# Side-chain replacements in a minibinder against UPF0102 protein JHT90_08435

A helical methionine, flanked by a glutamate, lay at the centre of the site on the target, UPF0102 protein JHT90_08435 from Gammaproteobacteria. A 79-residue minibinder covered this helix with a three-stranded sheet. All structures and binding outcomes were computed rather than measured.

Target sequence: MATHLVIGKAAEEMALQYLQSQHLTLIAKNWRCNYGEIDLIMTDKQSVIFIEVRYRKQTSWGEPAETVTYSKRQKLIKAASLFLQQNNSFSAKPCRFDVIAMTGELKNPAIRWLTNAFSLT

Starting binder sequence: NNYDYKVTYKIKEVEADGEKAFLFFIFVFRRNKDPSSPWVPISLTVIEFPQDEGYTEEEAEEKGLKKMEEIEKEVEELQ

The binder's first strand presented lysines to target E13, and its second laid hydrophobic side chains along the helix from V6 to Q17. The third reached the central methionine, target M14, and hydrogen-bonded to the target loop at L106 and K107. Each mutant was compared with the baseline, the best design up to that point, initially the starting binder.

## 1. K12->Y/D17->L

For K12->Y/D17->L, predicted affinity fell sharply. Binder K12, on the first strand, had formed a salt bridge with target E13 while lying near the like-charged target K29. Tyrosine hydrogen-bonded to E13 and rested against target K9, which binder V14 and L23 ceased to contact. Loop position 17 made no steady contact in either form. The bulky ring may have disturbed its neighbours, but neither replacement was tested alone.

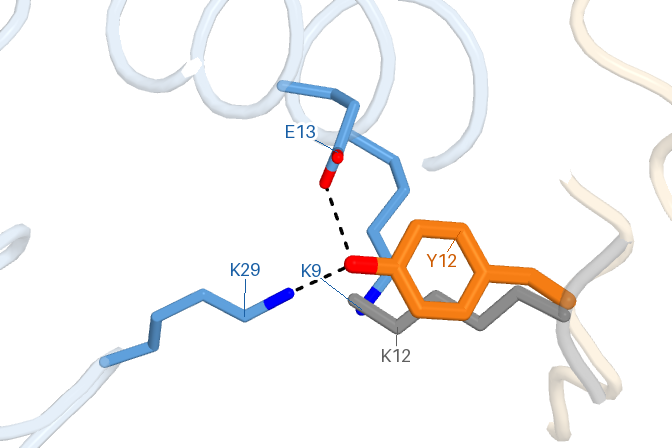
K12->Y beside target K9, E13 and K29, with the old side chain gray, the new one orange and target residues blue. Only one of the repeated predictions is pictured each time, with dashes for its possible hydrogen bonds; the discussion ignores those that don't recur across predictions.

## 2. L44->W

The model suggested that L44->W severely hindered recognition of the target. Binder L44, on the third strand, had nestled against target A10 and M14 and shared a backbone hydrogen bond with target L106. With tryptophan, no reliable binding arrangement emerged. The indole was probably too large for the space between helix and loop.

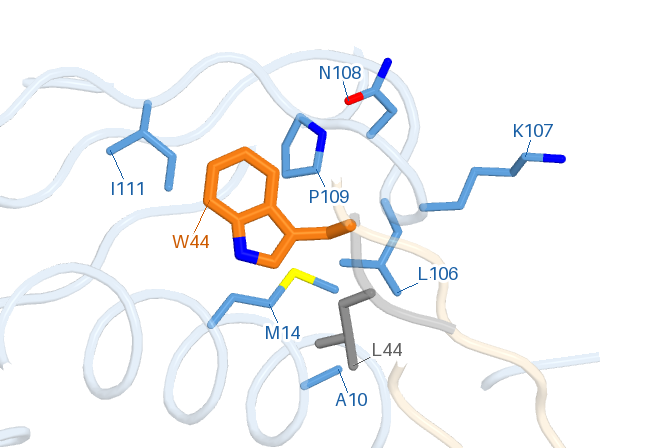
L44->W with target A10, M14, I111 and the L106 to P109 loop.

## 3. I42->V

I42->V was predicted to reduce affinity relative to the baseline. Binder I42, also on the third strand, had grazed target M14, K107, N108 and P109. Valine, one carbon shorter, kept these light contacts except that with P109, a small difference that did not clearly explain the decline.

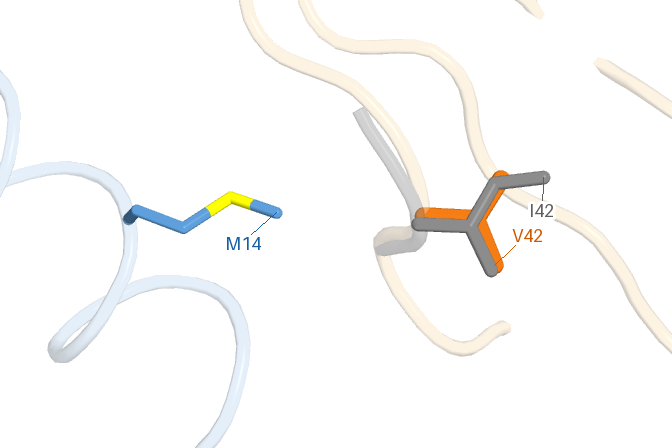
I42->V beside target M14.

## 4. A21->L/L44->H

The A21->L/L44->H mutant was expected to bind much more weakly, and could not be placed on the target with confidence. Binder A21, on the second strand, had only brushed target M1. Histidine put a polar ring where leucine had met target A10 and M14. As with tryptophan, a poor fit at 44 was plausible, although A21->L may have contributed.

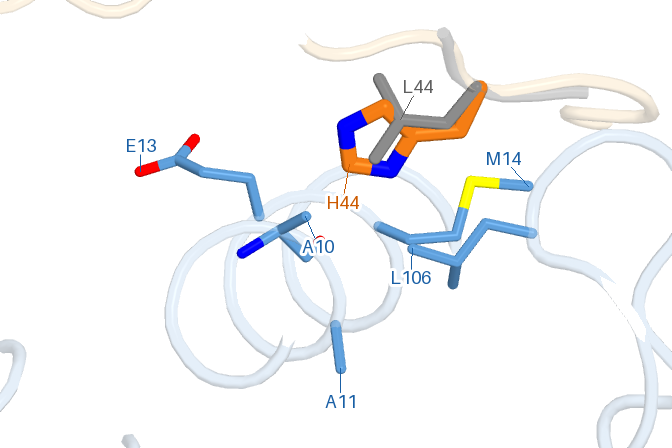
L44->H, laid onto the earlier design's pose, with target A10, A11, E13, M14 and L106.

## 5. E15->M/V40->M

E15->M/V40->M registered a large decline in computed affinity. Binder E15, on the first strand, had scarcely reached target M1, whereas V40, on the third, had leaned on target Y18. The mutant had no dependable pose. Exchanging a compact, strand-favouring valine for flexible methionine may have loosened the sheet, but the two effects were not separated.

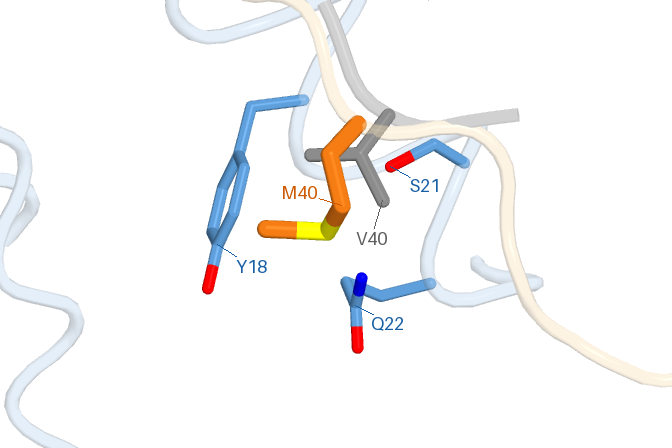
V40->M near target Y18, S21 and Q22.

## 6. K12->I/E62->A

For K12->I/E62->A, predicted affinity rose, and the mutant became the baseline. Isoleucine gave up the salt bridge to target E13, now only brushing it, but also removed a positive charge near target K29. Position 62, in the binder's helix, had no steady contact before or after. Binder W39 gained a backbone hydrogen bond to target S21, and the backbone bond of binder L44 moved from target L106 to K107.

Relief of repulsion could not be the whole explanation, since tyrosine had also removed the charge. A smaller, strand-favouring side chain may have suited position 12, though the credit could not be divided between the replacements.

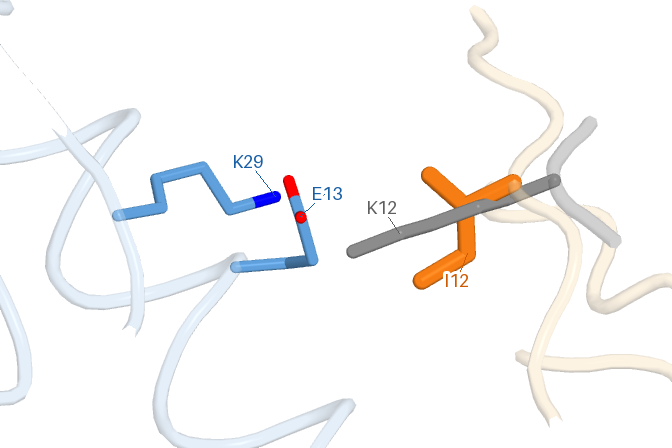
K12->I with target E13 and K29.

## 7. E19->Y/P41->T

The model suggested that E19->Y/P41->T greatly impaired recognition, leaving no trustworthy complex. Binder E19, on the second strand, had hydrogen-bonded to the backbone of target M1, and P41, on the third, had sat against target M14, Q17 and Y18. The mutant lacked both the carboxylate and the rigid ring, and either loss could have been responsible.

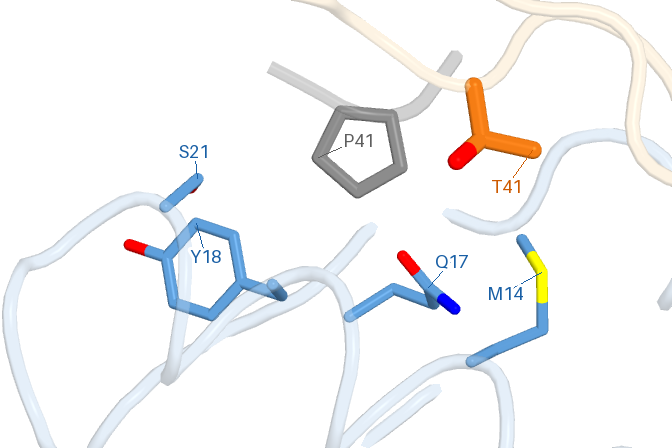
P41->T with target M14, Q17, Y18 and S21.

## 8. I42->V

I42->V, now made on the updated baseline, was predicted to preserve affinity and was not retained. Both side chains lightly touched target M14, K107 and N108, and binder F25 gained contact with target K9. This time isoleucine had no contact with target P109 to lose, which might explain why the same replacement cost less than before.

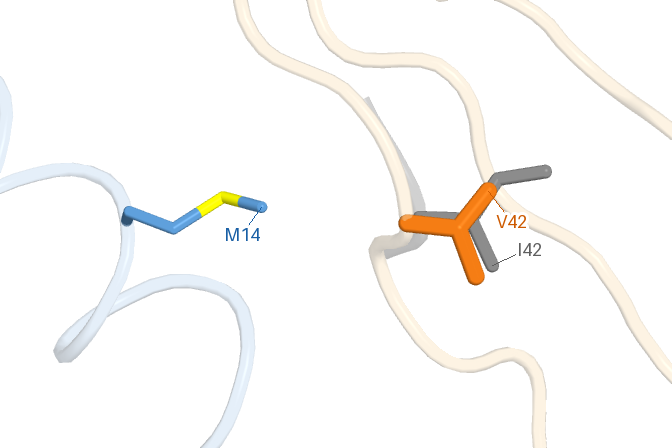
I42->V on the updated baseline, beside target M14.

## 9. F25->L

The F25->L mutant was expected to bind more tightly, and it became the baseline. Binder F25, on the second strand, had covered target A10 and E13; leucine kept only E13. Binder I12 now packed against E13, S43 regained contact with target K107, and L44 recovered its backbone bond to target L106, while L23 and V46 lost packing on target K9 and V6, respectively. The smaller side chain may have let the sheet settle more favourably against helix and loop.

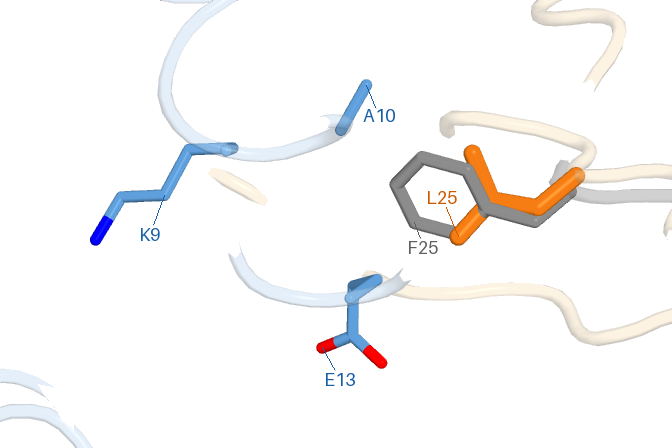
F25->L with target K9, A10 and E13.

## 10. P41->D

P41->D showed a steep decline in computed affinity, with no convincing pose. Proline had presented a nonpolar ring to target M14, Q17 and Y18. Aspartate would be costly to shield from water there, and it also lacked proline's restraint on the backbone.

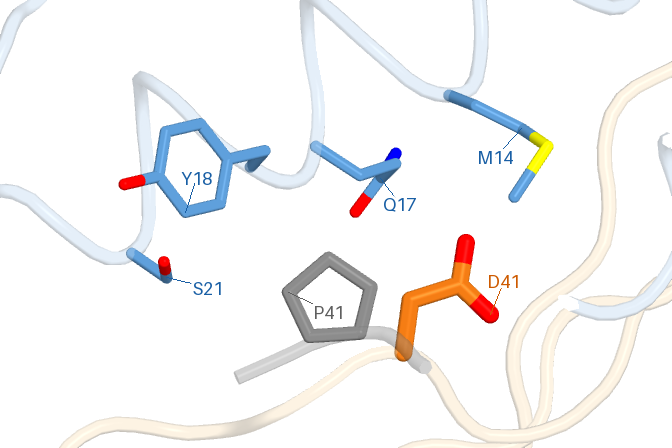
P41->D with target M14, Q17, Y18 and S21.

## 11. V14->L

For V14->L, predicted affinity stayed level, and valine was kept. Binder V14, on the first strand, had contacted target M1 and K9. Leucine also reached target V6, and binder I12 and L23 gained packing on K9. The additional contact near the target's N terminus brought no evident benefit.

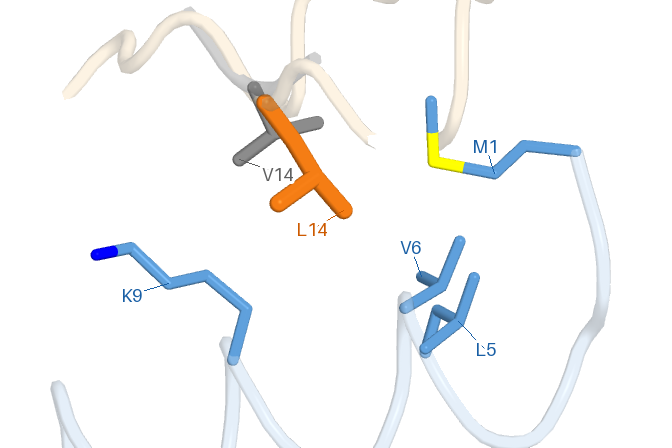
V14->L with target M1, L5, V6 and K9.

## 12. P41->I

The model suggested that P41->I strongly hindered recognition. Although isoleucine is nonpolar, no credible arrangement replaced the packing of proline on target M14, Q17 and Y18. Together with the threonine and aspartate mutants, this implied that proline's compact shape or backbone geometry mattered beyond hydrophobicity.

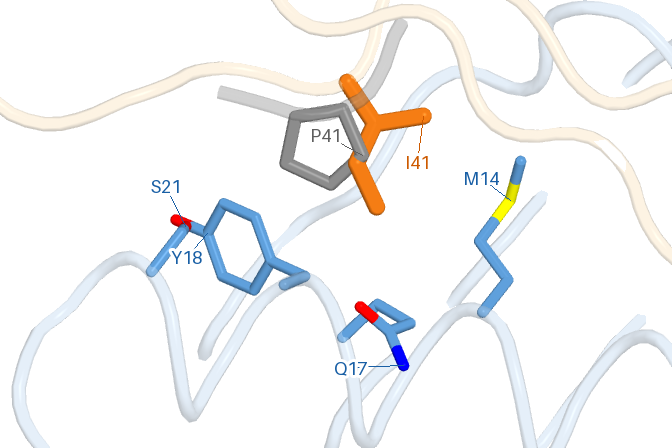
P41->I with target M14, Q17, Y18 and S21.

## 13. E15->R/I42->H

E15->R/I42->H was predicted to reduce affinity greatly. Arginine, like glutamate, merely skimmed target M1. Histidine kept light contact with target K107 and N108 but not M14 or P109. Nearby, binder V40 lost target Y18, P41 lost target Q17 while gaining I111, and S43 lost its hydrogen bond to the K107 backbone. These changes suggested a displaced third strand, although the charge reversal at 15 could also have mattered.

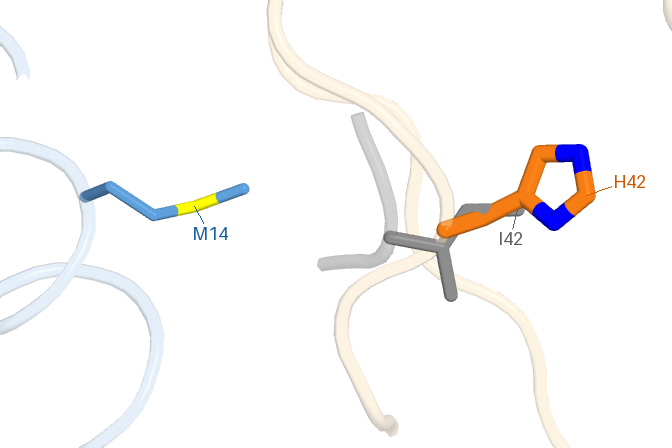
I42->H beside target M14.

## 14. F29->S

The F29->S mutant was expected to bind about as well as the baseline and was not carried forward. Binder F29, on the second strand, had rested on target Q17. Serine made no steady contact, while binder A16 gained one with target M1. The ring's contact with this polar residue appeared dispensable.

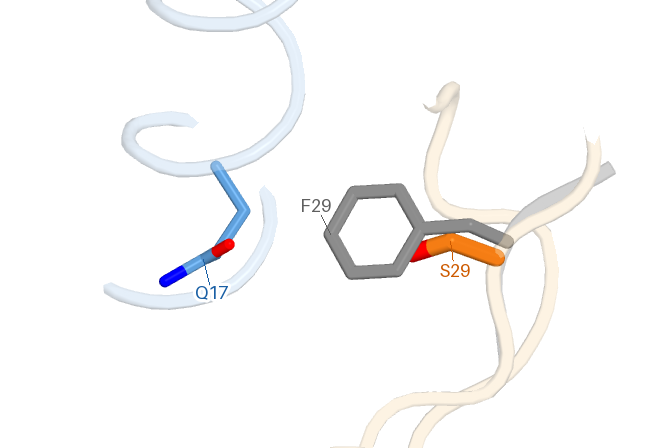
F29->S beside target Q17.

## 15. K10->L/V46->I

K10->L/V46->I gave a large drop in computed affinity. Binder K10, on the first strand, had formed the remaining salt bridge to target E13, despite lying near target K29. Leucine only grazed target E13 and Q17. On the third strand, isoleucine pressed against target A10, which V46 had only brushed. Leaving E13 without a charged partner was a likely cause, but crowding at 46 was not excluded.

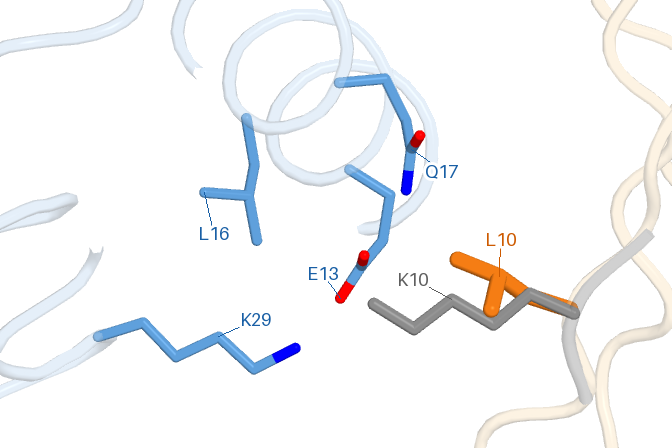
K10->L with target E13, L16, Q17 and K29.

## 16. F27->W

For F27->W, predicted affinity fell. Binder F27, on the second strand, had spanned target E13, M14 and Q17. Tryptophan kept E13 and Q17 but lost M14, and new contacts from binder V46 and E48 to target A10 and V6 did not compensate. The larger ring probably could not sit as close to the methionine.

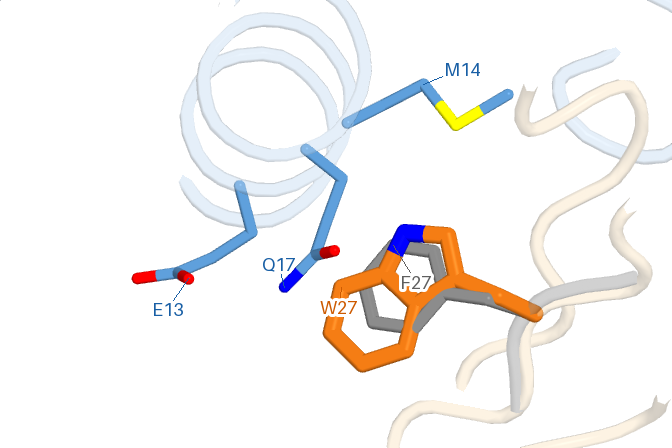
F27->W with target E13, M14 and Q17.

## Final design and target preferences

The best design overall carried K12->I/F25->L/E62->A. It was predicted to bind far better than the starting binder, with a confidently modelled interface.

Final binder sequence: NNYDYKVTYKIIEVEADGEKAFLFLIFVFRRNKDPSSPWVPISLTVIEFPQDEGYTEEEAEAKGLKKMEEIEKEVEELQ

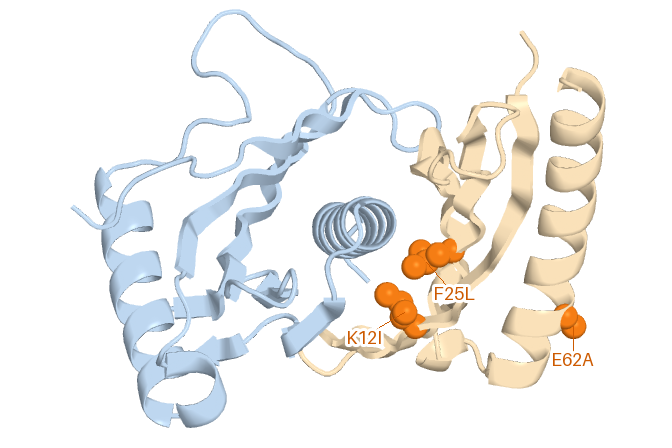
The final complex, with the target pale blue, the binder pale orange and side chains that differ from the start as orange spheres.

The predictions favoured closely fitted nonpolar side chains around target M14: phenylalanine at binder position 27, proline at 41 and leucine at 44. Isoleucine was the safest choice at 42, in a strand that also hydrogen-bonded to the backbone of target L106 and K107. Beside target E13, they favoured leucine over phenylalanine at 25 and, on evidence from paired replacements only, lysine at 10 and isoleucine at 12. Binder V40 against target Y18 and E19 against target M1 were also best kept, though neither was tested alone.

Binder positions 14 and 29 each tolerated a replacement without predicted gain. The predictions argued against tryptophan at 27 or 44, against replacing P41 and, less certainly, against histidine at 42 or 44 and leaving target E13 without a salt bridge.